# Side-chain replacements in an antibody Fv against a TrmH family methyltransferase

The target was a TrmH family tRNA/rRNA methyltransferase from Candidatus Ornithobacterium hominis.

Target sequence: MIRFSQIYTKIEEMLHQLNHEEIRIKEKEFEIILVLCNIEKTQNVGMILRSAVISGVAEVYTMGESNYPTHKLKKISRNAENFLSLKKNSIESLEENFPREKFTWAALEYTDESSAIENFKALKNILLFVGNEKRGIPEEILNKTDVHLHLEMYGNISSYNVAVATSIALYQLRL

Starting Fv, numbered sequentially along each chain: VH: QVQLKQSGPGLVQPGGSLSITCTVSGFSHDHFNVHWVRQSPGKGLEWLGVIYHNGNTDYNTPFTSRLSINKDNSKSQVFFKMNSLQSNDTAIYYCARNRSGSHRYLTYWGQGTLVTVSA VL: DIQMTQSPVILSVSPGERVSFSCRASQSVSDDLHWYQQRTNGSPRLLIKYATELHSGIPSRFSGSGSGTDFTLSINSVESEDIADYYCQQTDELPSTFGAGTKLELK

Predicted starting complex, target first:
Amino acid sequence: MIRFSQIYTKIEEMLHQLNHEEIRIKEKEFEIILVLCNIEKTQNVGMILRSAVISGVAEVYTMGESNYPTHKLKKISRNAENFLSLKKNSIESLEENFPREKFTWAALEYTDESSAIENFKALKNILLFVGNEKRGIPEEILNKTDVHLHLEMYGNISSYNVAVATSIALYQLRL
Amino acid sequence: QVQLKQSGPGLVQPGGSLSITCTVSGFSHDHFNVHWVRQSPGKGLEWLGVIYHNGNTDYNTPFTSRLSINKDNSKSQVFFKMNSLQSNDTAIYYCARNRSGSHRYLTYWGQGTLVTVSA
Amino acid sequence: DIQMTQSPVILSVSPGERVSFSCRASQSVSDDLHWYQQRTNGSPRLLIKYATELHSGIPSRFSGSGSGTDFTLSINSVESEDIADYYCQQTDELPSTFGAGTKLELK
Repeated sequence: MIRFSQIYTKIEEMLHQLNHEEIRIKEKEFEIILVLCNIEKTQNVGMILRSAVISGVAEVYTMGESNYPTHKLKKISRNAENFLSLKKNSIESLEENFPREKFTWAALEYTDESSAIENFKALKNILLFVGNEKRGIPEEILNKTDVHLHLEMYGNISSYNVAVATSIALYQLRL
Repeated sequence: QVQLKQSGPGLVQPGGSLSITCTVSGFSHDHFNVHWVRQSPGKGLEWLGVIYHNGNTDYNTPFTSRLSINKDNSKSQVFFKMNSLQSNDTAIYYCARNRSGSHRYLTYWGQGTLVTVSA
Repeated sequence: DIQMTQSPVILSVSPGERVSFSCRASQSVSDDLHWYQQRTNGSPRLLIKYATELHSGIPSRFSGSGSGTDFTLSINSVESEDIADYYCQQTDELPSTFGAGTKLELK
């Protein structure tokens, strides 16, 4: 996310000059469904929601026990939740609603099996899991995914912030 | 599938140095953290340090002056070196890691290297 | 450093009995607490991760509970293959630290 408040505000003003039908939105070749696994901080969820709307994510689900105060979420996401519902879900329900015939189950995580996301080509719709700030994606969820995708790290920091990583991954997947 | 195989000496003289190579198979080493843990009769299991995917290290405080952990990504190897060994450094030394860089528990352990410091 | 205190030092039980291992941290470690089994001449083997999550391939007779400072590992029906030393480890902060272990032996 490269948004500084002044730059982003200017972009919104330009978009407001056009009605919805006049805005040229790039055609989607596949749908992305995003699943947030045990993300603890409302700030990260709000930032992810913003990126998800911009990237044309169809739905966003949460797993785990965390709650996200609506007023704080609206503030951080700049009301992106008006365009995407944030719904709680379970792994059993996800298996029912997003079958492997129609969806690739992908985990955004560095694992023994992971490959760089820029080398991934989507052949179907994507169910994308992203993990907890400290603990990543639970082992049981990793075992249920078809692919593991990571972002290459070139610096001296041990990992990306989850909202930053998700935003980069969503952008890369739409290329 | 993932295996950590350790080498190294069996016997070290007081004041001597210890070198252990941990060879990792079944994954790319440069993306994960490798921990070193020793086990001795006096102190049990003791965490010694970690080398991170980017080559940075953290060492347990008592060992900072005499411990060096390095890696060679082209050979999938991690090198443990400790200097100035004394009799209380007699222990089994392990390398260990997990499946995911985000997980904090140790899933995979080497077979251990028994190091005896004798007069 | 966070001190991990395990008790008792030795558990002597008969096959089929339920047994519990105690681990206490000197400060809260949240649920960043993991349990390992070590058989004679073996390397440590992960049993329970994050206080309560059974690791893949571990028999369901093993379970973990607790959070914060007090943690328990349980075996609901001890088998002869469970003869081992058991260790807890905190990973809330560096240096990571282990308990001194509890030895499980059969009568």

All structures, and all judgements of whether a replacement helped binding, were computed rather than measured.

Variant 1. There was reason to expect that heavy p.Phe27Met/p.His31Asn/p.His53Phe/p.Arg97Ile made binding much weaker than in the starting design. No reliable complex emerged. Originally, heavy Phe27 had rested against target Asp112 and heavy Arg97 had formed a salt bridge with it, while heavy His31 and His53 had hydrogen-bonded to target Tyr110 and the target Ser158 backbone, respectively. Isoleucine lacks the charge and phenylalanine the polar group for such bonds, but no single replacement could be blamed.

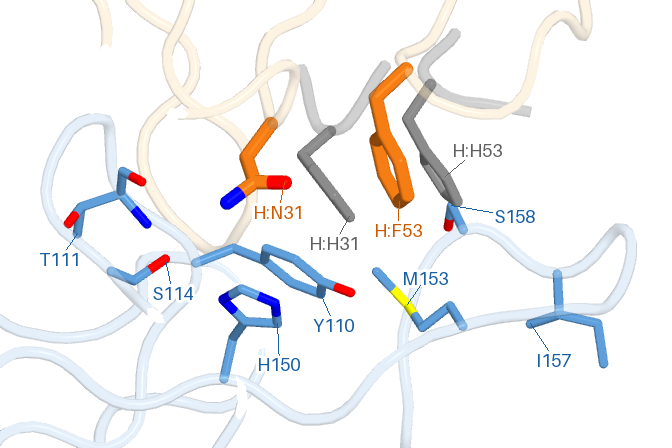
Heavy p.His53Phe/p.His31Asn laid onto the earlier design's pose near target Tyr110, Met153 and Ser158, with old side chains gray, new ones orange and target residues blue. Dashes in these pictures mark polar contacts in a single prediction; the text counts only contacts that most of the models share.

Variant 2. With heavy p.His103Phe, predicted binding was about preserved. This CDR-H3 residue gave up a hydrogen bond to the backbone of target Ile137 and lay instead against target Glu139 and Leu142. Nonpolar contact apparently compensated for the polar one, and the starting design was retained.

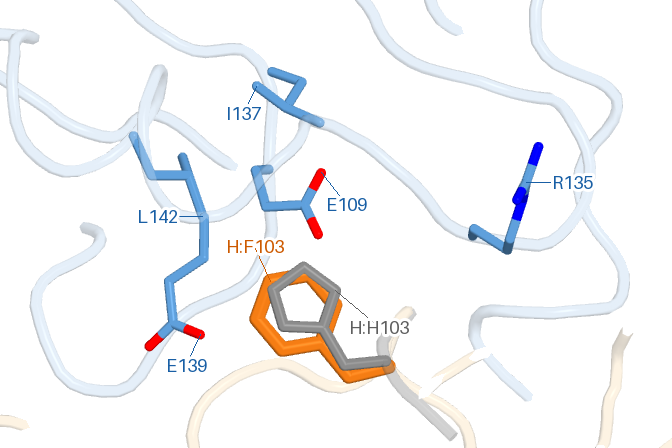
Heavy p.His103Phe with target Ile137, Glu139 and Leu142.

Variant 3. In terms of binding, heavy p.His31Lys/p.His103Phe/p.Arg104Ser with light p.Glu53Thr presumably made the Fv far inferior to the starting design. The histidines had bonded to target Tyr110 and Ile137, heavy Arg104 had lain near the like-charged target Lys134, and light Glu53 had made no lasting contact. Removing a repulsion might have helped, but the variant could not be placed reliably, and the former contacts did not explain why.

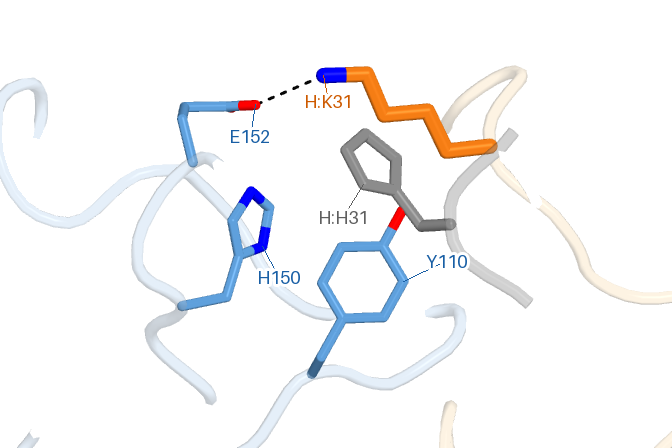
Heavy p.His31Lys with target Tyr110, His150 and Glu152.

Variant 4. As a result of heavy p.Ser100Phe, much of the predicted affinity was lost. The serine, in CDR-H3, had fitted against target Glu109 and hydrogen-bonded to it and to the target Tyr110 backbone. With phenylalanine, no dependable arrangement was found, suggesting that this polar niche needed the hydroxyl, lacked room for a ring, or both.

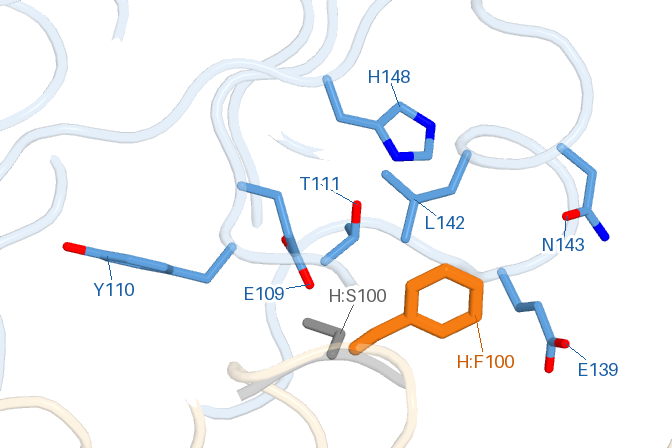
Heavy p.Ser100Phe with target Glu109, Tyr110 and Thr111.

Variant 5. Under heavy p.Arg99Gln/p.Ser102Gln with light p.Asp32Glu, interaction with the target was predicted to be strongly disfavoured. Heavy Arg99 had formed salt bridges with target Glu113 and Glu139, and hydrogen bonds with target Asn143 and, backbone to backbone, Asp112. Heavy Ser102 had only grazed the target, and light Asp32 had paired with target Arg135. The new binding mode was unresolved; loss of the arginine's charge was a plausible but unisolated cause.

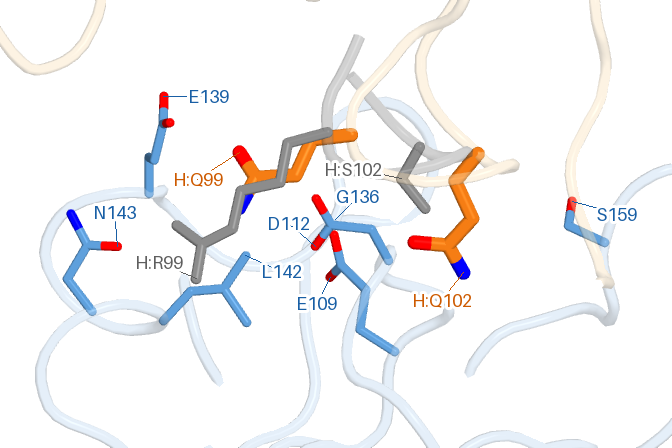
Heavy p.Arg99Gln/p.Ser102Gln with target Glu109, Asp112, Glu139 and Asn143.

Variant 6. There was reason to expect that heavy p.Phe27Ala made binding stronger. Alanine kept this CDR-H1 position in contact with target Asp112, and neighbouring heavy Ser28 now reached target Glu113. Removing the ring probably let the loop settle closer to this acidic stretch. This became the best design so far.

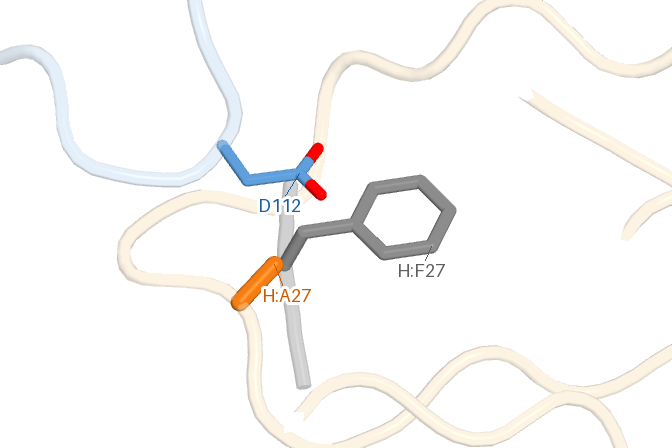
Heavy p.Phe27Ala with target Asp112.

Variant 7. With heavy p.His29Asn/p.His31Lys and light p.Glu53Gln, predicted binding was diminished relative to variant 6. Heavy Asn29 kept the hydrogen bond to the target Thr111 backbone but lost contact with target Tyr110. Heavy Lys31 stayed against Tyr110, exchanging a hydrogen bond to it for a salt bridge with target Glu152, and light Gln53 removed a repulsion with target Glu140. Elsewhere, heavy Tyr105 lost its hydrogen bond to target Glu139. The losses seemingly outweighed the better charge matching.

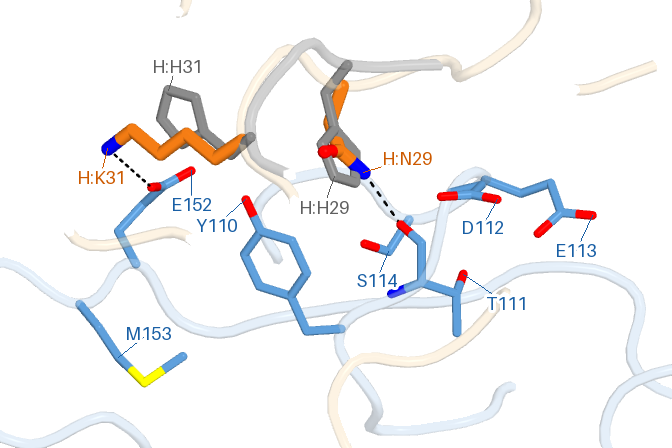
Heavy p.His29Asn/p.His31Lys with target Tyr110, Thr111 and Glu152.

Variant 8. In terms of binding, heavy p.Phe32Trp/p.Asn98Gln/p.Tyr105Phe with light p.Ser56Thr presumably left the Fv far inferior to the best design so far. Heavy Phe32 and Asn98 had brushed target Asp112, and light Ser56 target Asn143. Each was enlarged, while heavy Tyr105 lost the hydroxyl suited to bonding with target Glu139. Crowding or that loss might have been responsible, but there was no trustworthy complex to distinguish them.

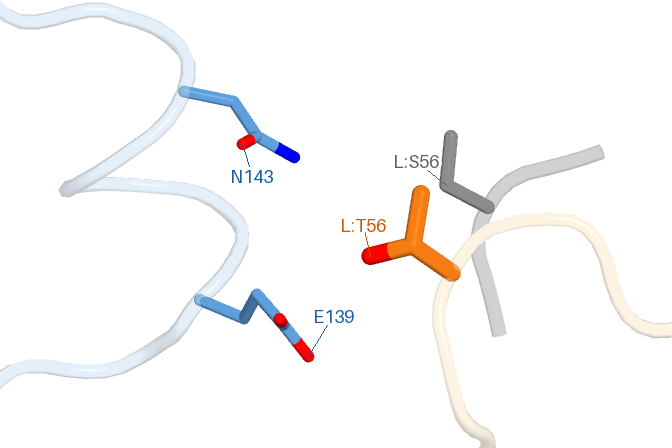
Light p.Ser56Thr with target Glu139 and Asn143.

Variant 9. As a result of heavy p.Arg99Glu, predicted affinity fell sharply. A carboxylate replaced the positive group that had bridged target Glu113 and Glu139, and the Fv no longer took up a dependable position. Attraction had probably turned into repulsion.

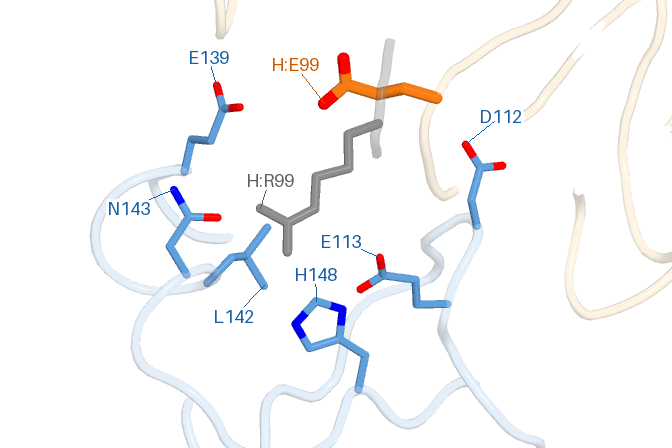
Heavy p.Arg99Glu with target Asp112, Glu113, Glu139 and Asn143.

Variant 10. Under heavy p.Arg99Lys, the modelled interaction was strongly disfavoured. Although the charge was conserved, no convincing complex formed. Arginine's longer reach and broad guanidinium group, which donates hydrogen bonds in several directions, were probably needed to engage target Glu113, Glu139 and Asn143 together.

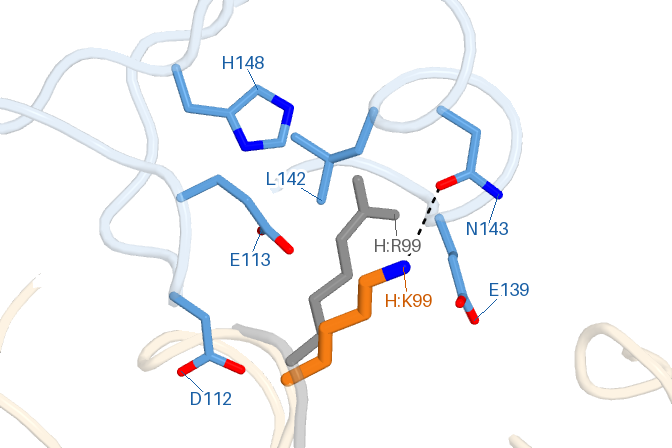
Heavy p.Arg99Lys with target Asp112, Glu113, Glu139 and Asn143.

Variant 11. There was reason to expect that heavy p.Ala27Phe/p.His103Phe with light p.Asp32Glu made binding much weaker. In the best design so far, heavy Ala27 had touched target Asp112, heavy His103 had engaged target Ile137 and Glu139, and light Asp32 had scarcely reached target Arg135. The new contacts could not be established. Restoring the ring at heavy position 27 may have undone the earlier gain, but was an incomplete explanation, since variant 2 had tolerated both phenylalanines.

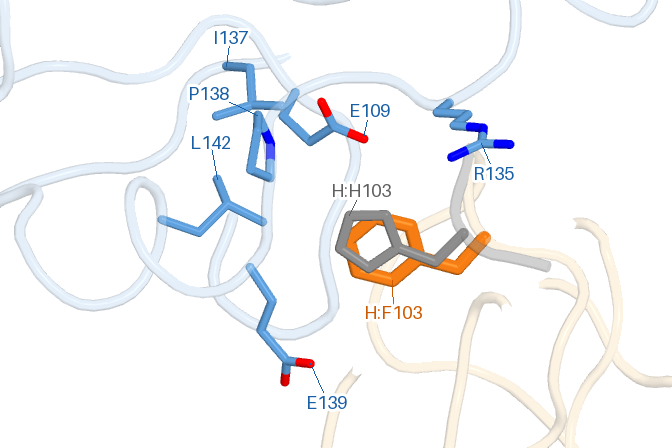
Heavy p.His103Phe with target Ile137, Glu139 and Leu142.

Variant 12. With heavy p.Ala27His/p.Arg99Asn/p.Ser100Ile and light p.Glu53Ile, predicted binding was greatly diminished. The replacements returned bulk to the position beside target Asp112, and removed both the arginine's charge and the serine hydroxyl that had bonded to target Glu109. Removing the light chain's repulsion with target Glu140 did not rescue the complex, whose geometry remained uncertain. The result agreed with earlier losses at heavy positions 99 and 100.

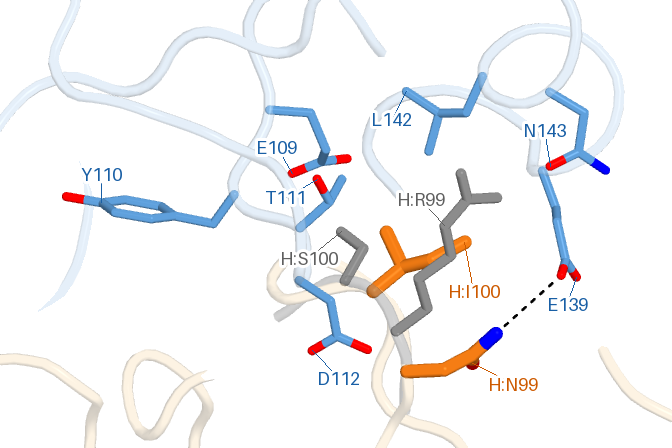
Heavy p.Arg99Asn/p.Ser100Ile with target Glu109, Asp112, Glu139 and Asn143.

Variant 13. In terms of binding, heavy p.Ser28Lys/p.His29Asn/p.Gly101Leu/p.Thr107Asn presumably made the Fv superior to variant 6. Heavy Lys28 kept the backbone pairing with target Asp112 and the contact with Glu113, shedding another bond to Asp112 but gaining one to target Ser115. Heavy Asn29 left target Tyr110, stayed bonded to Thr111, and added hydrogen bonds to the Asp112 backbone and to Ser114. Heavy Leu101 retained glycine's backbone bond with target Tyr110 and laid a nonpolar side chain against it. Heavy Asn107 bonded to target Glu139, where threonine had made no lasting contact. Credit could not be apportioned, and all were carried forward in the new best design so far.

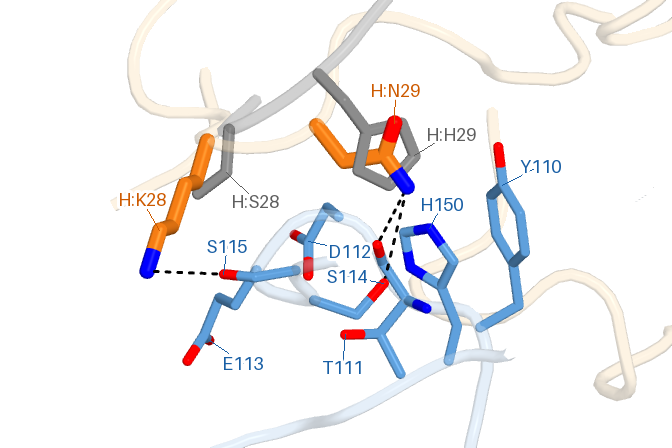
Heavy p.His29Asn/p.Ser28Lys with the target loop from Tyr110 to Ser115.

Variant 14. As a result of heavy p.His31Lys, predicted affinity was essentially neither gained nor lost. Histidine had simply rested against target Tyr110. Lysine kept that contact and added a backbone hydrogen bond to it, a salt bridge with target Glu152 and a bond to the target Met153 backbone. Heavy Phe32 also settled against target Tyr110, Thr111 and Asp112. However, light Asp31 lost its salt bridge with target Arg135, perhaps offsetting these gains. Variant 13 remained the best design so far.

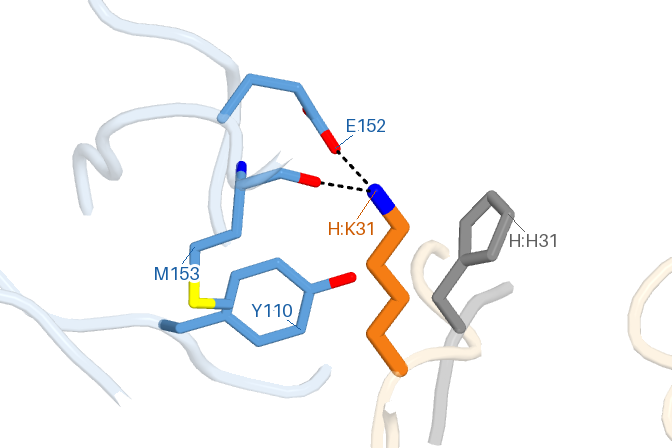
Heavy p.His31Lys with target Tyr110, Glu152 and Met153.

Variant 15. Under heavy p.His31Lys/p.His103Phe with light p.Asp32Glu, interaction was predicted to be favoured over that of variant 13. Heavy Lys31 and Phe32 made the contacts seen in variant 14, and heavy Phe103 traded the bond to target Ile137 for contact with Glu139 and Leu142. Light Glu32, longer than aspartate, formed a salt bridge with target Arg135, and light Asp31 kept its own. Neither heavy replacement had helped alone, so securing Arg135 may have let their contacts pay off, although the glutamate was never tested separately. All were retained.

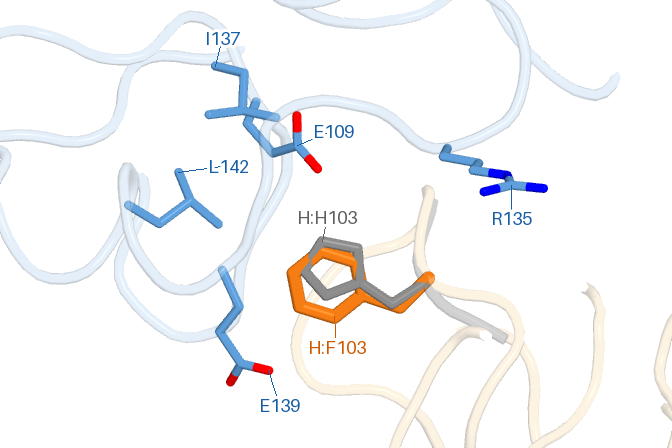
Heavy p.His103Phe with target Ile137, Glu139 and Leu142.

The best design overall was variant 15, which accumulated heavy p.Phe27Ala/p.Ser28Lys/p.His29Asn/p.His31Lys/p.Gly101Leu/p.His103Phe/p.Thr107Asn and light p.Asp32Glu. It was predicted to bind far better than the starting design, with moderate confidence in the modelled interface.

Final Fv: VH: QVQLKQSGPGLVQPGGSLSITCTVSGAKNDKFNVHWVRQSPGKGLEWLGVIYHNGNTDYNTPFTSRLSINKDNSKSQVFFKMNSLQSNDTAIYYCARNRSLSFRYLNYWGQGTLVTVSA VL: DIQMTQSPVILSVSPGERVSFSCRASQSVSDELHWYQQRTNGSPRLLIKYATELHSGIPSRFSGSGSGTDFTLSINSVESEDIADYYCQQTDELPSTFGAGTKLELK

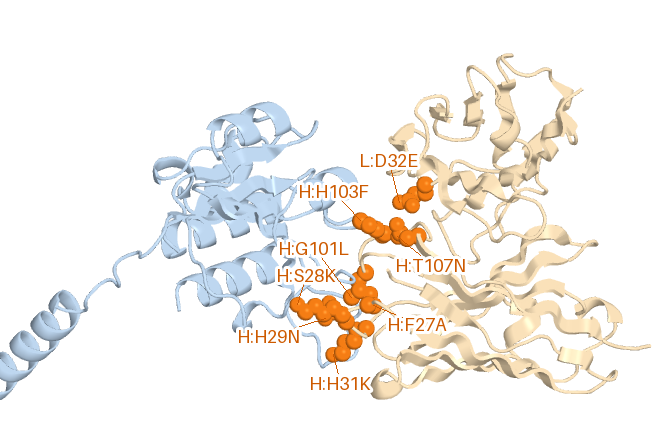
The whole final complex, with the target pale blue, the Fv pale orange and side chains that differ from the start as orange spheres.

The predictions favoured a binder that followed the target's Glu109–Ser115 loop closely and complemented the surrounding charges. The clearest requirements lay in the heavy chain: arginine at 99 between target Glu113 and Glu139, a small polar serine at 100 beside target Glu109, and alanine in preference to phenylalanine at 27. Support for the rest came from contacts and combined replacements. On the heavy chain, Arg97 paired with target Asp112, Lys28 and Asn29 hydrogen-bonded along the loop, Lys31 reached target Glu152, and Tyr105 and Asn107 bonded to target Glu139. Nonpolar side chains suited heavy 101, against target Tyr110 and Met153, and heavy 103, against target Leu142, while acids at light 31 and 32 held target Arg135. The predictions argued against bulk at heavy 27 or 100, against even lysine at heavy 99, and against counting a new contact as a gain when another was lost elsewhere.